Q: The target is an EthD domain-containing protein: MTIAFAVPRGRTAGNLAPPPPFEQRIVPPAAPGRGQIMVKFTILLKRKPSLTHDQFVEHHRNIHADLFMSVAVVKATVRRYVQQHALPVELPGMPPVKYDGVTELWFDDVEALERCFSDSEYLQRIRPDEESFLDLHGCDFIVSRENVVKA

The starting binder is a nanobody: EVQLVESGGGLVQAGDSLRLSCTASGRDSGFLIAAWFRQAPGKEREFVSVIHRLFVTTDYADSVRGRFSISADSAKNTVYLQMNSLKPEDTAVYYCAVTSNLRNKPYFRESRYDHWGQGTQVTVSS

Folding the sequences together gives this model.
């Protein structure tokens, strides 16, 4: 677990600061490259041990995606949603792949991310589905900004 | 406004277990982070445990680690503190606190949390 779980045990402040709070000012989604600051939430996914990788992919793609997009706060806050699913590719001398996939979500700012994931409908409808197919304790989470080097 | 109601306190014997509940209600009552604090007579309020629902982590004060367990129920918007192997030194008023802000402030700090319950008394007799 990422940002704050270690903080009560000696982690110092300041190194996990959200994007500047005032970057949440309403900016029309206009021309690319205008300094618009988006926030990306990346989830490195582990499946429940009771599922095969293929069962995880089927649920994530076909069930979870539709549920996720049906919730009002998601429609209002998530600007882009991408799922990645691990391929059975092994590199010689490298450890086995740890994760089954990656979820990427784009928000206007940290406050939009907070609003999405603290929403009552999200917590009541989407979170139980996440618990049904993910080993949430085995997942890792990153809140970040992208630097697009080549589009 | 978010309203927090703790329950489950009481008088028990050393070695017993208790389960505290904290239910959030009201407009926009969802939360990402919940913690339990406690205040013994004549002492400052101290951190007991925290759960982070978005990043799926928990943590505990050293004095309760291994004996207490924090959990949450999304469907009921409720946080629990399971307290096992209770000791007289666990006697305190227990408070629930919640927040949805991801600001970078230590979880053991009271100022981290936006909403607080009124507290529930736990008394552990020898």
């Amino acid at each position: 677990m990422t940002i704050a779980f270690a903080v009560p045990r000696g982690r110092t402040a300041g190194n996990l600061a959200p994007p500047p709070p005032f970057e949440q000012r309403i900016v029309p989604p206009a021309a690319p490259g205008r300094g618009q600051i988006m926030v990306k939430f990346t989830i490195l996914l582990k499946r429940k041990p009771s599922l095969t990788h293929d069962q995880f992919v089927e649920h994530h793609r076909n069930i979870h995606a539709d549920l996720f997009m049906s919730v009002a706060v998601v429609k209002a806050t998530v600007r882009r949603y991408v799922q990645q699913h691990a391929l059975p590719v092994e590199l010689p001398g490298m450890p086995p792949v740890k994760y089954d996939g990656v979820t990427e979500l784009w928000f206007d700012d940290v406050e939009a991310l907070e609003r999405c994931f603290s929403d009552s409908e999200y917590l009541q409808r989407i979170r139980p589905d996440e618990e049904s197919f993910l080993d949430l304790h085995g997942c890792d989470f990153i809140v970040s900004r992208e630097n697009v080097v080549k589009a | 406004e978010v309203q927090l109601v703790e329950s489950g306190g009481g008088l028990v014997q050393a070695g017993d277990s208790l389960r505290l509940s904290c239910t959030a209600s009201g407009r926009d009552s969802g939360f990402l982070i919940a913690a339990w604090f406690r205040q013994a007579p004549g002492k400052e309020r101290e951190f007991v445990s925290v759960i982070h629902r978005l990043f799926v982590t928990t943590d505990y004060a050293d004095s309760v680690r291994g004996r207490f367990s924090i959990s949450a129920d999304s469907a009921k918007n409720t946080v629990y503190l399971q307290m096992n192997s209770l000791k007289p030194e666990d006697t305190a008023v227990y408070y629930c606190a919640v927040t949805s802000n991801l600001r970078n402030k230590p979880y053991f700090r009271e100022s981290r949390y936006d909403h607080w319950g009124q507290g529930t008394q736990v008394t552990v007799s020898s």

How does it sit?

A: With residues numbered sequentially, not by an antibody scheme, CDR2 covers a largely hydrophobic patch. Its L54 lies against target F41 and F117, F55 against target F41, F141 and V143, and V56 against target L136, H137 and F141. L32 in CDR1 and L102 in CDR3 rest on helical residues. All structures and effects on binding here are computed, not measured.

Q: Is the D59W+N104Y+Y107L mutant a stronger or weaker binder than the start?

A: Far weaker, by prediction. Binder N104 in CDR3 only grazes target A13, G14 and N15, while D59 in CDR2 and Y107 in CDR3 make no lasting contact. The mutant cannot be placed reliably, so the cause is unclear.

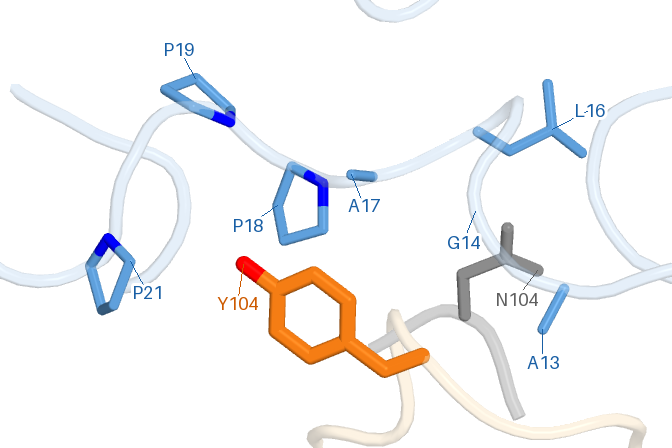
N104Y is overlaid on the earlier pose near target A13, G14 and L16, with the old side chain gray, the new orange and target residues blue. Dashes in these pictures mark polar contacts in a single prediction; some don't hold up in repeat predictions, and the text doesn't count them.

Q: Does R53E+F55V+N104Y disrupt association with the target?

A: Yes, predicted association suffers. E53 keeps a backbone hydrogen bond to target R127 but leaves target L123, and Y104 finds no partner. The smaller V55 loses target F41 and V143, a plausible cost, though no replacement is isolated.

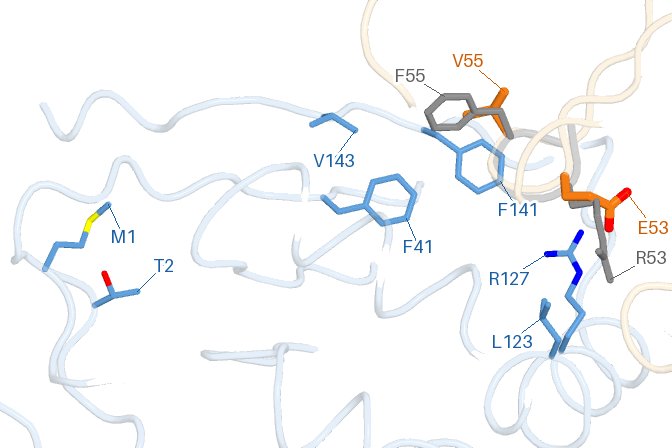
F55V and R53E are shown with target F41, L123, R127, F141 and V143.

Q: Will the target be bound less tightly after R53Q alone?

A: No, more tightly in the model, making this the running best. Q53 also keeps the backbone bond to target R127 and leaves L123. The nanobody shifts, and its framework S74 gains a hydrogen bond to the target's L123 backbone. Removing a positive charge beside R127 may also help.

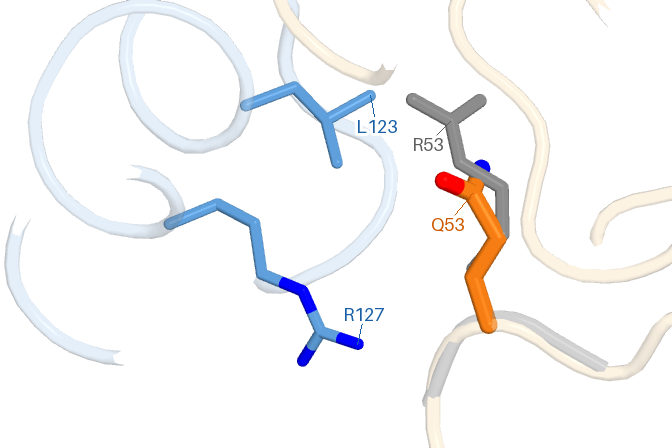
R53Q is shown with target L123 and R127.

Q: Should I prioritize adding T57S?

A: There is no particular reason to, as predicted binding is about unchanged. T57 in CDR2 touches target F5 in the starting design but has no stable partner in the running best, and serine finds none either.

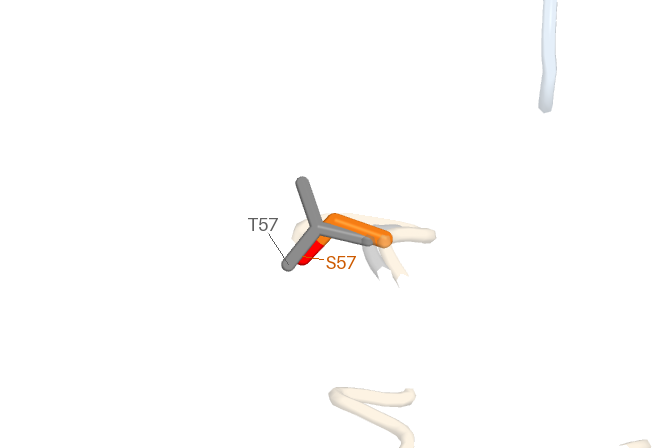
T57S is overlaid on the new pose, with no target residue nearby.

Q: True or false: L32I+T57S would outperform the running best.

A: True, it is predicted to bind better, and both replacements carry forward. I32 keeps target F117 and S118 and adds E114 as the pose adjusts. Since T57S alone is neutral, isoleucine probably supplies the gain, perhaps because its branching fits this helical surface.

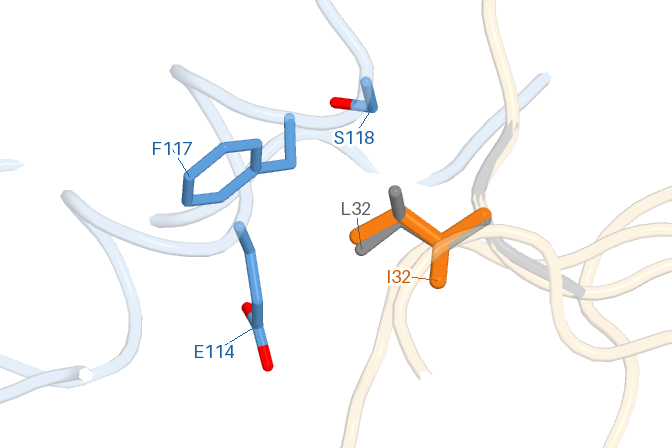
L32I is shown with target E114, F117 and S118.

Q: Is the D114S mutant stronger or weaker than the running best?

A: Neither, it is computed to be about on par, and is not kept. Binder position 114, in CDR3, holds no steady contact with either side chain.

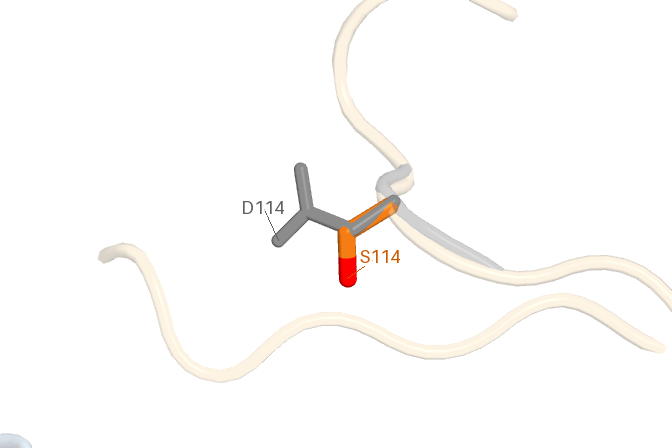
D114S is shown with no target residue in range.

Q: Does F31Y+I32L disrupt association?

A: Yes, severely in the model. In CDR1, either ring at 31 only brushes target S118 and L123, and L32 touches the same target residues as I32, including E114. The pose shifts, but the contacts do not explain the drop.

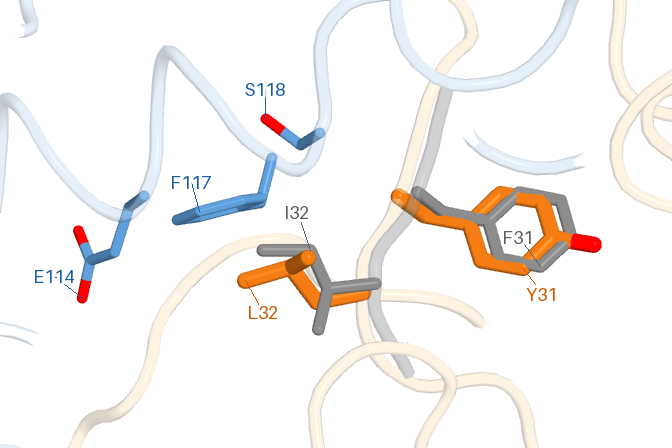
I32L and F31Y appear with target E114, F117 and S118.

Q: Will the target be held less tightly after D28E+I32L+F55I?

A: Yes, the predicted hold is far looser. Binder position 28 in CDR1 stays out of contact, and 32 keeps its partners. I55 retains target F141 but loses F41 and V143, suggesting that a smaller aliphatic group cannot span the patch as the ring does.

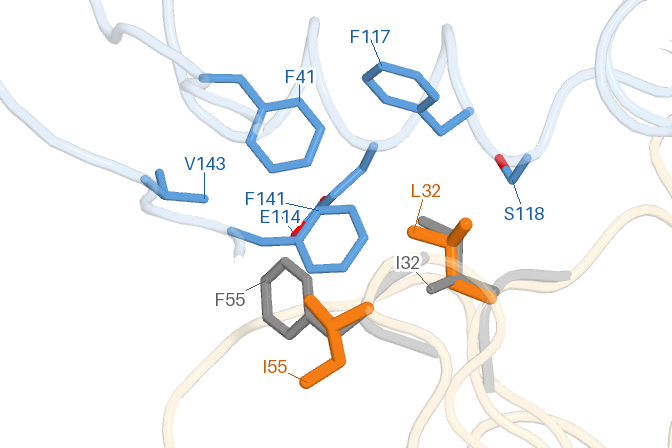
I32L and F55I appear with target F41, F117, F141 and V143.

Q: Should I prioritize I32V?

A: No, predicted binding falls sharply. Valine is just one carbon smaller, yet it loses target E114 and F117 and keeps only S118. Branching alone seems insufficient without isoleucine's reach.

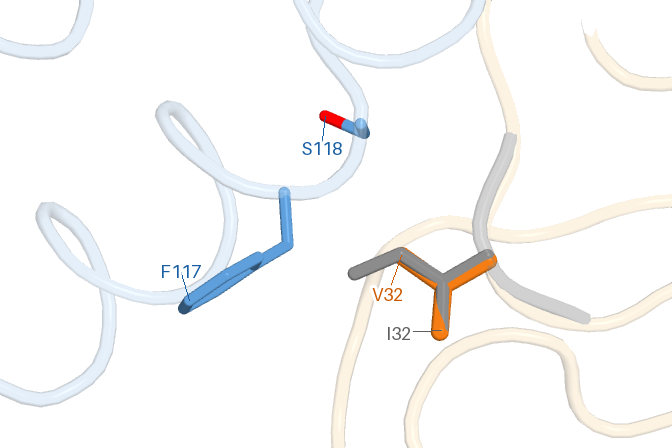
I32V is shown beside target F117 and S118.

Q: True or false: H52N+N104S+D114S would beat the running best.

A: True, modelled binding improves, and all three join the running best. None of these binder positions, 52 in CDR2 or 104 and 114 in CDR3, steadily touches the target before or after. The pose moves, so an indirect effect on loop shape is possible, but no single replacement earns the credit.

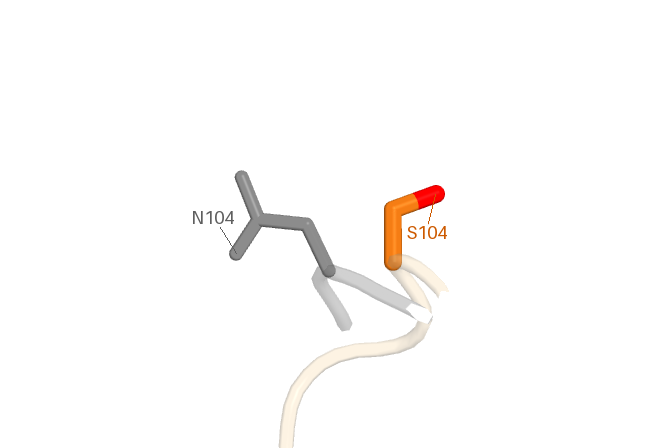
N104S is shown with no target residue close by.

Q: Is the F55I+L102F mutant stronger or weaker?

A: Much weaker, by prediction. I55 again loses target F41 and V143, and binder V56 slips off target F141. F102 keeps its backbone hydrogen bond to target E114 and adds L113, apparently too little to offset the lost CDR2 packing.

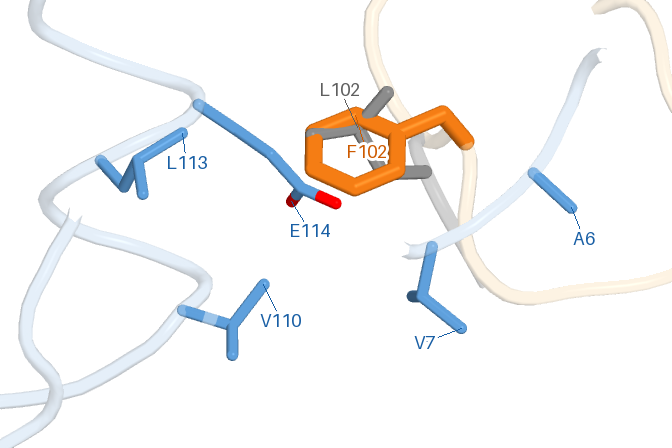
L102F is shown with target V110, L113 and E114.

Q: Does F31Y+N101F+L102F disrupt association?

A: Yes, computed association is greatly weakened. Binder Y31 and, in CDR3, F101 remain glancing contacts, while F102 again reaches target L113. The added bulk may displace the loops, but the contacts give no clear cause.

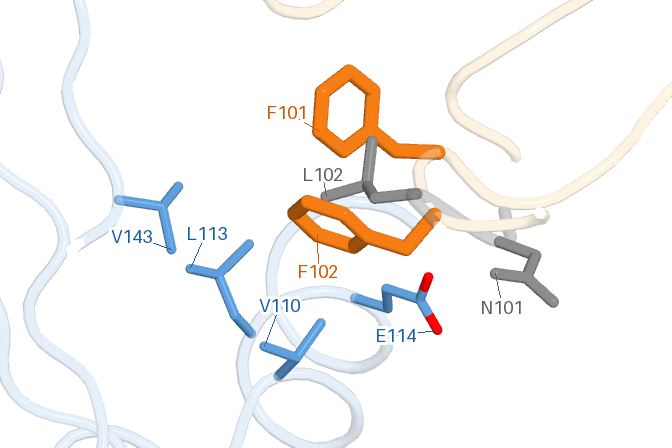
L102F and N101F appear with target V110, L113, E114 and V143.

Q: Will binding be less tight after I32L+Q53W+V56W?

A: Yes, it is expected to be far less tight. L32 keeps its partners and W53 adds target L123, but W56 trades target H137 and F141 for R127, and binder F55 loses target V143. The bulky tryptophans may pry CDR2 from its patch.

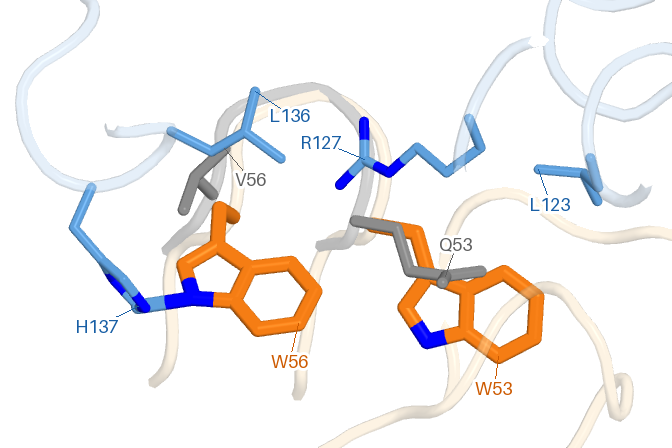
V56W and Q53W appear with target L123, R127, L136 and H137.

Q: Does S29I+S100E deserve priority?

A: No, predicted binding drops steeply. Position 29 in CDR1 still just skims target S120. E100 in CDR3 settles against target S118, while binder F55 and V56 lose target V143 and F141, respectively. Repulsion from target E114, which the serine grazes, could drive that shift.

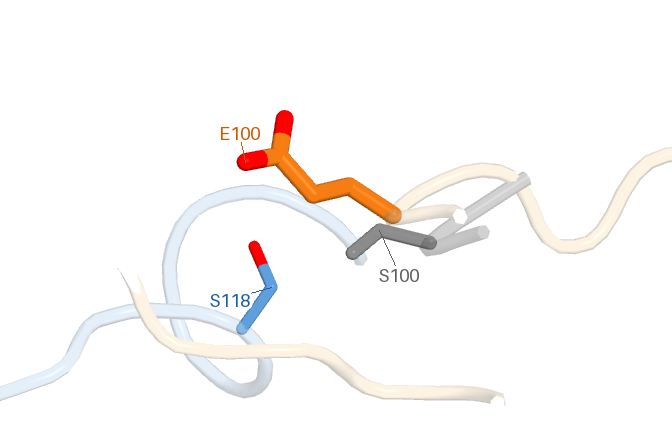
S100E is shown beside target S118.

Q: True or false: F31W+L54M+L102F would outperform the running best.

A: False, it is predicted to underperform. Binder W31 stays peripheral, M54 adds target L113 to F41 and F117, and F102 adds target V110 and L113. The contacts leave the loss unexplained, and touching more need not mean fitting better.

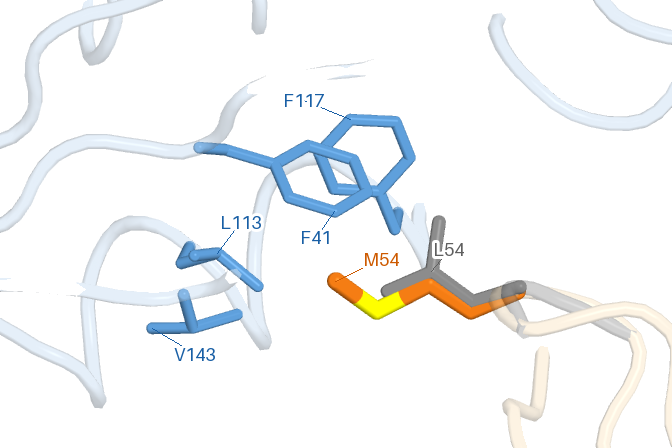
L54M is shown with target F41, L113, F117 and V143.

Q: Is the G30L+I32K+L54V mutant stronger or weaker?

A: Far weaker in the model, and it sits differently. L30 in CDR1 now lies on target S120, L123 and Q124. K32 leaves target E114 and F117 and hydrogen-bonds to the S118 backbone, while V54 loses target F41 and moves toward L123 and R127. A charge at 32 and a shorter side chain at 54 may undo the hydrophobic fit.

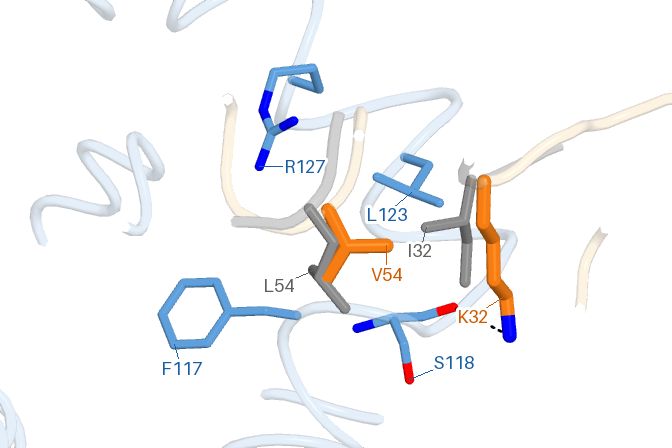
L54V and I32K appear with target F117, S118, L123 and R127.

Q: Which design is best overall?

A: L32I+H52N+R53Q+T57S+N104S+D114S, which has a confidently modelled interface and is predicted to bind far better than the start: EVQLVESGGGLVQAGDSLRLSCTASGRDSGFIIAAWFRQAPGKEREFVSVINQLFVSTDYADSVRGRFSISADSAKNTVYLQMNSLKPEDTAVYYCAVTSNLRSKPYFRESRYSHWGQGTQVTVSS

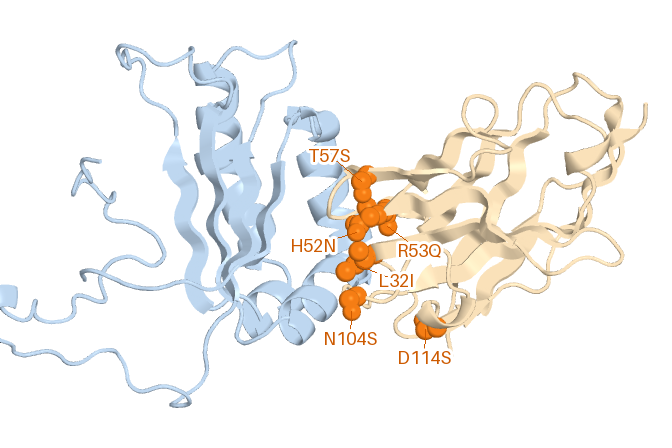
The final complex shows the target in pale blue, the binder in pale orange and the replaced side chains as orange spheres.

Q: What does this target want from a binder?

A: The predictions favor closely fitted hydrophobic side chains: leucine at 54 on target F41 and F117, phenylalanine at 55 across target F41, F141 and V143, compact valine at 56 by target L136, H137 and F141, and isoleucine at 32 on target E114, F117 and S118.

Polar contacts surround these. Neutral Q53 and L102 bond through their backbones to target R127 and E114, respectively, framework S74 bonds to target L123, and binder R103 forms salt bridges with target E111 and E114.

The predictions disfavor shortening binder position 32 to valine. With less certainty, because those replacements come in groups, they also disfavor shrinking 54 or 55, charging 32 or 100, and enlarging 31, 56 or 102.